Mutating a nanobody against a DUF4332 domain

The target is a DUF4332 domain-containing protein from Cyanobacteriota: MRSLNPIQPMNASKSGSVRPLKPSNWPIAQLPGVSSQDQNLLETCGITTTRELLRRGKTSEQRQAIATELGIHLQYVNKWVAMAELASVPTVGCEYCGLLLHAGIASIAQLADLPIHRLHQQLLRVQVANLQRRDLCPSVDEVTRWIQQARTLVRG

The starting nanobody, numbered sequentially along the chain: QVKLEESGGGSVQAGGSLRLSCAASGHTFSNAIMGWFRQVPGKEREGVARISVRYDITWYADSVRDRFTISQDNAKNTVYLQMNSLKLEDTAIYYCTLGRGSLLGLEDDDDVWGQGTQVTVSS

Predicted starting complex, target first:
């Protein structure tokens, strides 16, 4: 969960040139809490990336259809889609989307509207209370970048 | 302007059930967080249950987990709180809220609040 050298998304720029911020796309296997069995089931539906998951799970009816086809509880599909949306913020990625969901953040628009210090305080509480890893709490600078990128993506 | 219309409050004996409803009208958001806070007179307000409208992600206070269920009807812009196995300590004024703050039960200054409905649980 450190801010340095995150795993690169599938759509990362190779040239290193300055480019407009774009949502990141990740292999579904990198989402936290998606088991090998869940990954295989999603692949049978043609879902191998977070972008595909977002497209196929946009509405509650669509998420119910996935859950029914896979024989799993709807709540898992809802959480996977929420994480996929959060992970589309490049500095959040698959590294932090699960932490954000655990802290009560379920969409990019919600993330974009949060005060930086409030989110940081909530993350600290989660890391201390539930994960006992205060030393792994993202810094205020990291949280600032998440929120700034979320704001840019909501406008874009 | 967003308006919240609450209903379903009342009196019930301990162990009983009530169902609260909150209908949102006006300019609502597909990424809204809706839910309930409650307040016992003389005490601080506390979060009860919340739902993210976009992906139906829910949160519950530990004191109500497994007894209360929050749900929504997207077509009616309405959320429901099914309160089962009610206890004396559930007696409070219940306020519906709508906003874009955290799903967790923390107040946000920008939230829209209903007028509140009384829930009274008696022995």
């Amino acid at each position: 969960m450190r801010s340095l050298n995150p795993i690169q998304p599938m759509n990362a720029s190779k040239s290193g040139s300055v480019r407009p911020l774009k949502p990141s796309n990740w292999p579904i296997a990198q989402l936290p809490g998606v088991s090998s069995q869940d990954q295989n089931l999603l692949e049978t539906c043609g879902i191998t990336t977070t972008r595909e998951l977002l497209r196929r799970g946009k509405t509650s009816e669509q998420r119910q259809a996935i859950a029914t086809e896979l024989g799993i509880h709807l709540q898992y599909v809802n959480k996977w889609v929420a994480m996929a949306e959060l992970a589309s913020v490049p500095t959040v990625g698959c590294e932090y989307c699960g932490l954000l969901l655990h802290a009560g953040i379920a969409s990019i628009a919600q993330l974009a509207d949060l005060p930086i210090h409030r989110l940081h305080q909530q993350l600290l509480r989660v890391q201390v209370a539930n994960l006992q890893r205060r030393d792994l709490c993202p810094s205020v600078d990291e949280v600032t970048r998440w929120i700034q990128q979320a704001r840019t993506l909501v406008r874009g | 302007q967003v308006k919240l219309e609450e209903s379903g409050g009342g009196s019930v004996q301990a162990g009983g059930s009530l169902r609260l409803s909150c209908a949102a009208s006006g300019h609502t958001f597909s990424n809204a967080i809706m839910g309930w806070f409650r307040q016992v007179p003389g005490k601080e307000r506390e979060g009860v249950a919340r739902i993210s409208v976009r992906y139906d992600i829910t949160w519950y206070a530990d004191s109500v987990r497994d007894r209360f269920t929050i749900s929504q009807d997207n077509a009616k812009n309405t959320v429901y709180l099914q309160m089962n196995s009610l206890k004396l300590e559930d007696t409070a004024i219940y306020y519906c809220t709508l906003g874009r703050g955290s799903l967790l039960g923390l107040e946000d200054d920008d939230d829209v609040w209903g007028q509140g409905t009384q829930v009274t649980v008696s022995s």

All structures and binding effects here are model predictions, so experiments might show something different.

What does Ser52→Arg/Arg100→Ile/Ser102→Thr do to the starting nanobody?

Prediction: It is expected to hurt badly, and no reliable binding pose emerges. In the parent, CDR3 residues Arg100 and Ser102 form a salt bridge to target Asp113 and a hydrogen bond to target Gln122, while CDR2 residue Ser52 grazes target Ala106. Isoleucine cannot keep the salt bridge, though any of the mutations could be responsible.

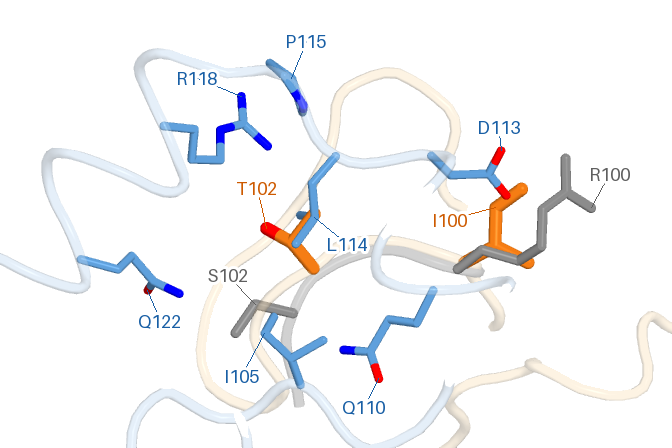
Ser102→Thr and Arg100→Ile overlaid on the parent's pose near target Gln110, Asp113 and Gln122, with old side chains gray, new ones orange and target residues blue. The close-ups each come from a single predicted structure, whose polar contacts are dashed; the discussion ignores those that don't recur across predictions.

How does Tyr55→Leu/Leu104→Phe/Leu106→Met compare with the parent?

Prediction: It ranks far worse, with no dependable placement on the target. Tyr55 in CDR2 lies against target Arg63, Val81, Ala82 and Glu85 and hydrogen-bonds to that glutamate, which leucine cannot do. The CDR3 mutations also alter side chains resting on target Ala103, Gly104 and Gln122, so the cause is unresolved.

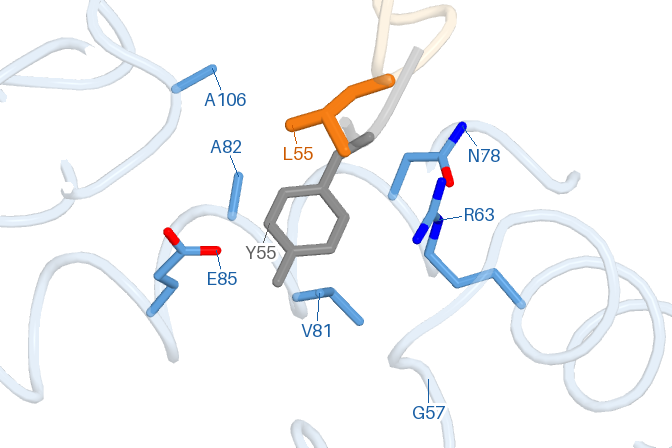
Tyr55→Leu among target Arg63, Val81, Ala82 and Glu85.

What about Tyr55→Trp alone?

Prediction: This mutation is predicted to weaken binding sharply, leaving the pose uncertain. Tryptophan is aromatic, but it is bulkier and lacks the hydroxyl suited to target Glu85. The site appears to need more than a ring.

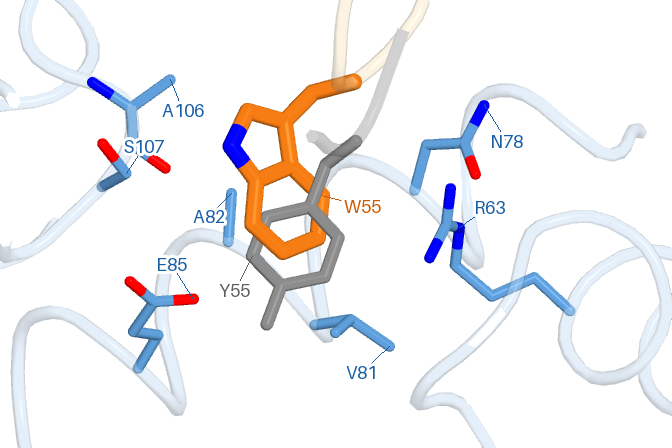
Tyr55→Trp near target Arg63, Ala82 and Glu85.

How does Ser52→Tyr/Arg100→Gly/Leu106→Glu fare?

Prediction: It is predicted to be strongly deleterious, and the model cannot settle on a complex. The mutant gives up the salt bridge to target Asp113, puts a ring where serine skims target Ala106, and adds a charge where leucine meets target Gln122. These effects cannot be separated.

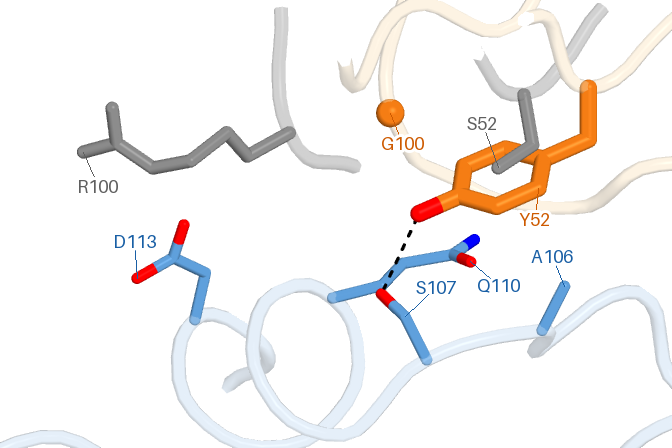
Ser52→Tyr and Arg100→Gly with target Ala106, Gln110 and Asp113.

What happens with Tyr55→Arg?

Prediction: The mutant ranks far below the parent and has no trustworthy pose. Arginine could in principle pair with target Glu85, but it also brings positive charge toward target Arg63 and probably covers target Val81 and Ala82 less well than tyrosine's flat ring.

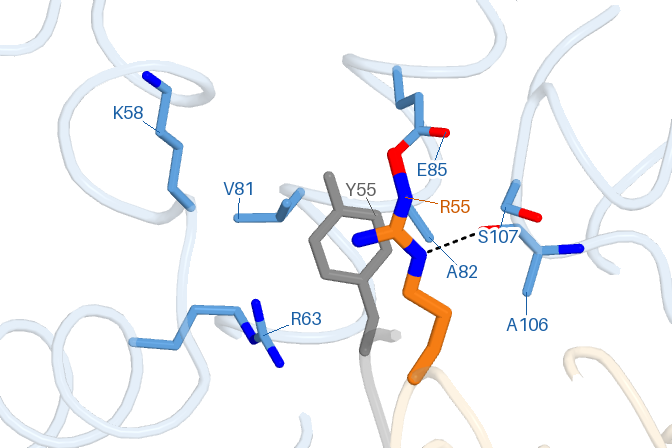
Tyr55→Arg near target Arg63, Val81 and Glu85.

What is the effect of Leu106→Gln?

Prediction: It is expected to help, and this mutant becomes the parent. Leucine rests against target Gln122, whereas glutamine only brushes that residue and target Arg125. Such light contacts do not explain the gain, although a polar group may suit these polar neighbors.

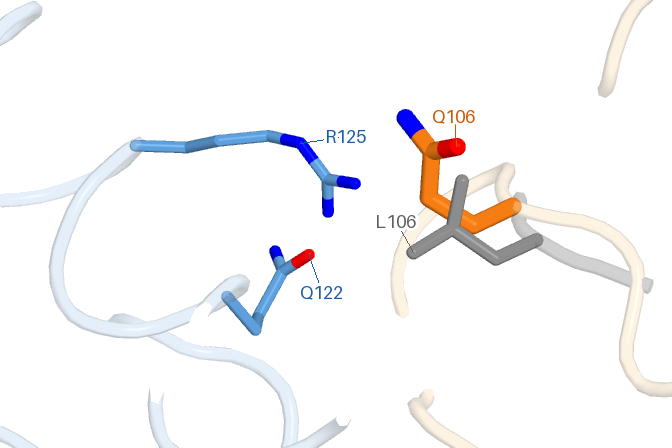
Leu106→Gln beside target Gln122 and Arg125.

Where does Tyr55→Thr/Asp56→Tyr/Arg100→Gln rank?

Prediction: Far below the new parent, without a credible pose. Threonine has a hydroxyl but little of Tyr55's reach. The mutant also removes the charges that let Asp56 pair with target Arg63 and Arg100 with target Asp113, so several losses may add up.

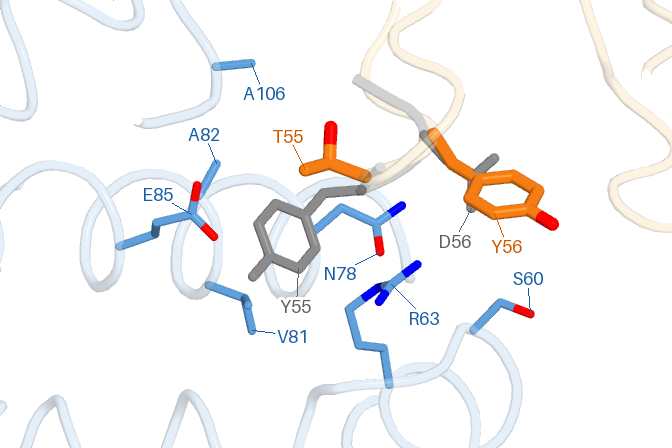
Tyr55→Thr and Asp56→Tyr overlaid on the parent's pose near target Ser60, Arg63 and Glu85.

What does Tyr55→Gly/Ser102→Gly/Leu103→Glu do?

Prediction: Binding is predicted to weaken greatly, and no clear pose is found. The glycines strip away the Tyr55 ring and the Ser102 hydroxyl, which in this parent bonds to the backbone of target Ala103. Glutamate adds charge where Leu103 nestles against target Gly104. Each could contribute.

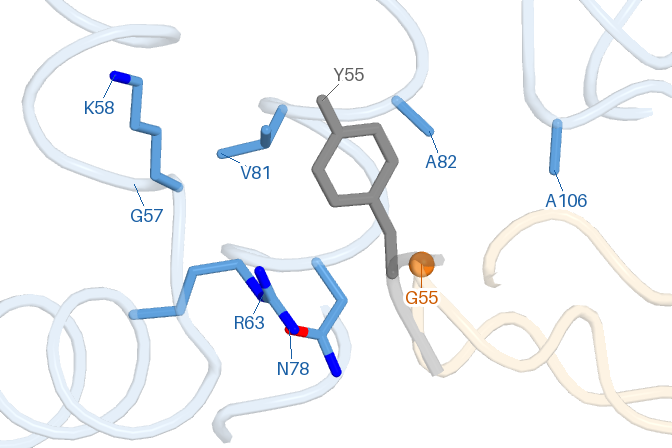
Tyr55→Gly overlaid on the parent's pose near target Arg63, Val81 and Ala82.

And Asn31→Arg/Arg100→Lys/Ser102→His?

Prediction: This combination is expected to hurt severely, with the nanobody's placement left in doubt. Lysine preserves the charge facing target Asp113, yet that does not save the mutant. Larger side chains at CDR1 position 31, against target Ala109, or at position 102, beside target Ala103, may crowd the interface.

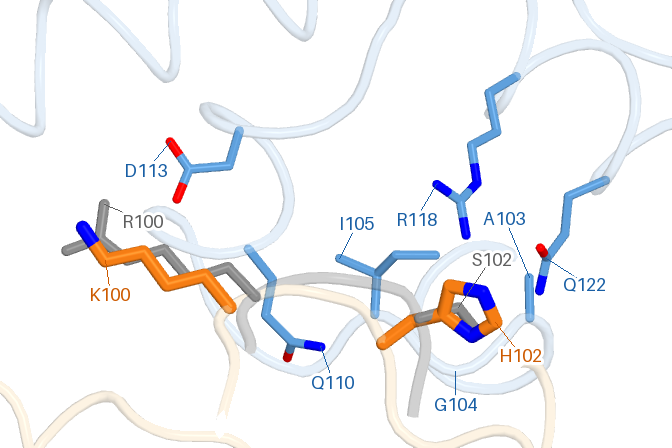
Ser102→His and Arg100→Lys near target Ala103, Asp113 and Gln122.

How does Ser52→Ile/Asp56→Glu/Asp108→Tyr perform?

Prediction: It is predicted to be beneficial, and all three mutations are carried forward. Ile52 covers target Gly104 and Ala106, where serine made scant contact. The longer Glu56 keeps the salt bridge to target Arg63, gains a hydrogen bond to target Ser60, and bonds through its backbone to target Gln75 and Asn78. Tyr108 trades a salt bridge with target Arg118 for packing along target Arg118, Gln122 and Arg125.

The pose also shifts: nanobody Arg54 comes to lie against target Ser107, while Asn31 loses its packing against target Ala109. Fuller surface coverage may explain the gain, but no single mutation can be credited.

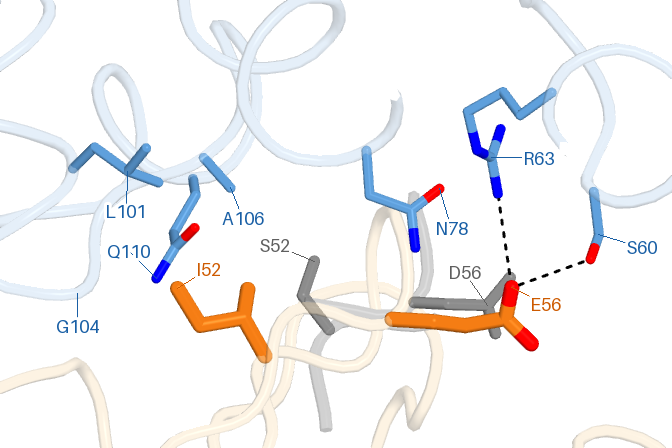
Asp56→Glu and Ser52→Ile with target Ser60, Arg63, Gly104 and Ala106.

What comes of Asn31→Ser/Arg50→Lys/Ile57→Trp?

Prediction: It ranks much worse than the updated parent and yields no convincing complex. Asn31 and CDR2 residue Arg50 make only glancing contacts, whereas Ile57 sits against target Asn78 and Lys79. Tryptophan may be too large there, though it is not tested alone.

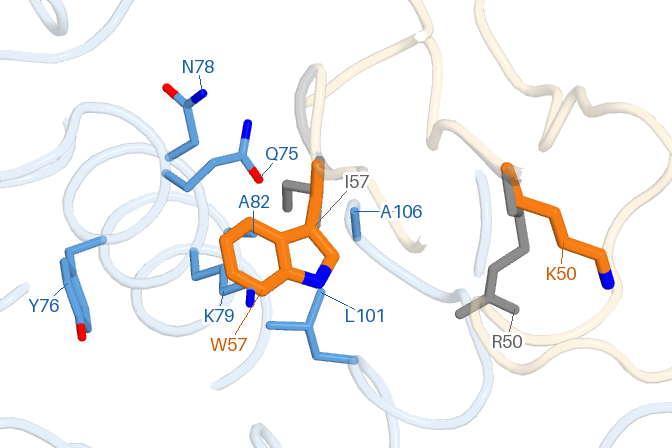
Ile57→Trp and Arg50→Lys overlaid on the parent's pose near target Asn78, Lys79 and Leu101.

What is expected of Tyr55→Ile/Arg100→Gln/Gly101→Tyr?

Prediction: It is expected to hurt greatly, with no well-defined pose. Isoleucine cannot supply Tyr55's hydrogen bond to target Glu85. Arg100, now bonded to the backbone of target Asp113, is shortened, and a ring replaces a glycine whose backbone bonds to target Gln122. The Tyr55 replacement is a plausible cause, given the earlier single mutants.

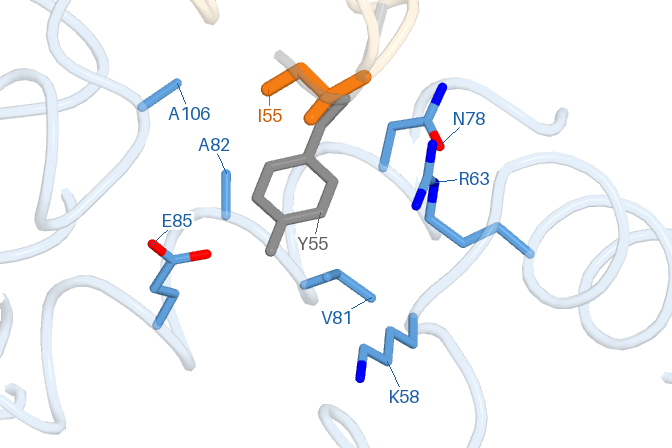
Tyr55→Ile among target Arg63, Val81, Ala82 and Glu85.

How does Ile33→His/Arg100→Gln/Leu103→His compare?

Prediction: It ranks worse, so the parent stays. His33 in CDR1 replaces packing against target Gln110 with hydrogen bonds to that residue and the backbone of target Gly104. His103 makes a backbone bond to target Ala103 but gives up leucine's contact with target Val126. Gln100 loses arginine's bonds to target Gln110 and Asp113, and Gly101 loses its bond to target Gln122. The new polar contacts apparently do not repay these losses.

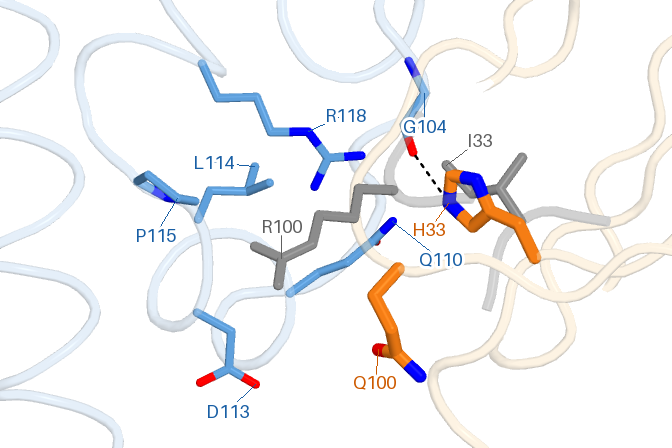
Arg100→Gln and Ile33→His near target Gly104, Gln110 and Asp113.

What does Arg50→Gln/Gly101→Arg/Gln106→Tyr bring?

Prediction: It is predicted to strengthen binding, and it becomes the parent. In place of glycine's backbone bond to target Gln122, Arg101 lies along target Asp113 and Pro115, hydrogen-bonds to the backbone of the former, and uses its own backbone to bond to target Arg118. Tyr106 spreads over target Gln122 and Arg125, where glutamine leaned on only the latter. Gln50 makes no lasting contact.

Elsewhere, nanobody Leu103 moves from target Val126 to Ile105, and Arg100 loses its backbone bond to target Gln110. The broader CDR3 contact is a likely reason for the gain, though the mutations are not separated.

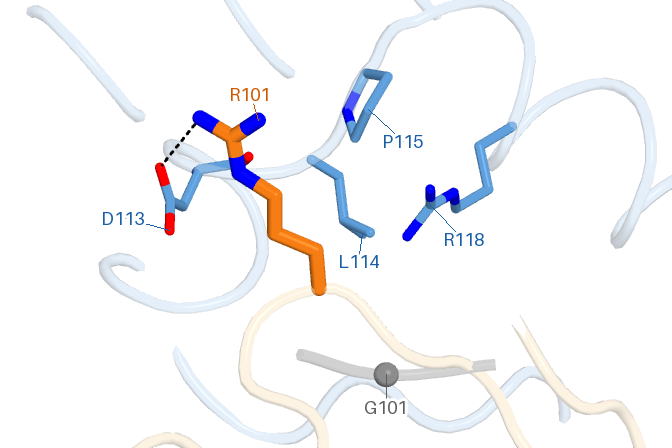
Gly101→Arg near target Asp113, Pro115 and Arg118, with the parent overlaid on the mutant's pose.

What about Arg101→Gly/Leu104→Pro/Tyr106→Pro?

Prediction: This mutant is predicted to be highly deleterious. Gly101 only skims the target, and Pro106 loses tyrosine's hold on target Gln122 and Arg125. Pro104, which has no backbone NH to donate, loses leucine's backbone bonds to target Ala103 and Gln122. Nanobody Leu103 also pulls away from target Ile105, Leu114 and Arg118. New polar contacts, including a salt bridge from Glu107 to target Arg125, do not appear to compensate.

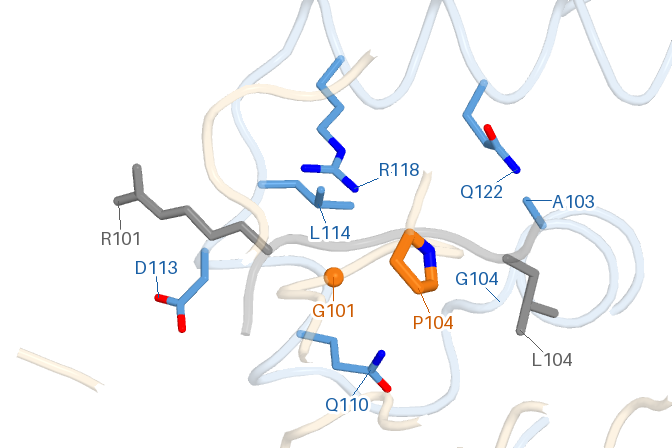
Arg101→Gly and Leu104→Pro near target Ala103, Asp113 and Gln122.

What does Ser102→Trp do on its own?

Prediction: It ranks far worse, and the parent is kept. Serine grazes target Gln110 and Arg118, and tryptophan merely grazes the first. Meanwhile, nanobody Ile33 and Ile52 lose their packing against target Gly104, and Arg54 against target Ser107. The bulky ring probably disturbs how the loops sit.

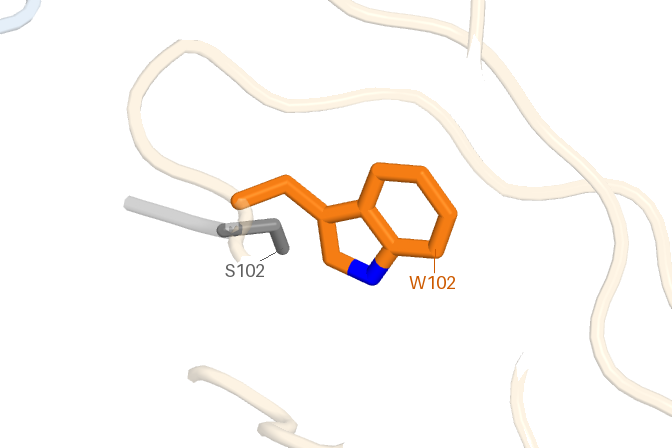
Ser102→Trp, with no target residue close enough to be drawn.

Which design comes out best?

The best carries Arg50→Gln/Ser52→Ile/Asp56→Glu/Gly101→Arg/Leu106→Tyr/Asp108→Tyr and ranks far better than the start, with a confidently predicted interface: QVKLEESGGGSVQAGGSLRLSCAASGHTFSNAIMGWFRQVPGKEREGVAQIIVRYEITWYADSVRDRFTISQDNAKNTVYLQMNSLKLEDTAIYYCTLGRRSLLGYEYDDDVWGQGTQVTVSS

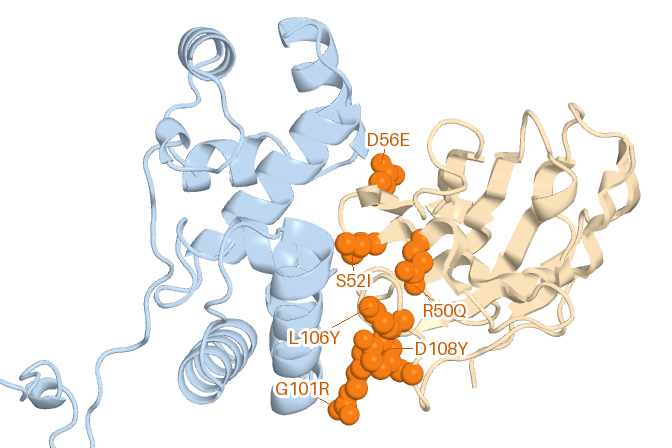
The whole final complex, with the target pale blue, the nanobody pale orange and side chains that differ from the start as orange spheres.

What does this target want from a binder?

In CDR2, the predictions favor tyrosine at position 55, its ring against target Arg63, Val81 and Ala82 and its hydroxyl available to target Glu85. Around it, Arg54 pairs with that same glutamate, Glu56 hydrogen-bonds to target Ser60, and medium-sized hydrophobic side chains fit at 52, over target Gly104 and Ala106, and at 57, against target Asn78, Lys79 and Leu101.

In CDR3, they favor arginine at 101 along target Asp113 and Pro115, leucine at 103 against target Ile105, Leu114 and Leu119, and leucine at 104 with its backbone free to bond to target Ala103. Tyrosines at 106 and 108 cover the long polar side chains of target Arg118, Gln122 and Arg125, and nanobody Asp110 pairs with target Arg118. Most of the gains come from combined mutations, so individual contributions remain uncertain.

The predictions argue most clearly against replacing Tyr55 or putting a bulky ring at 102. Prolines at 104 and 106 and replacements of Arg100 also appear only in mutants that rank worse, though always alongside other mutations.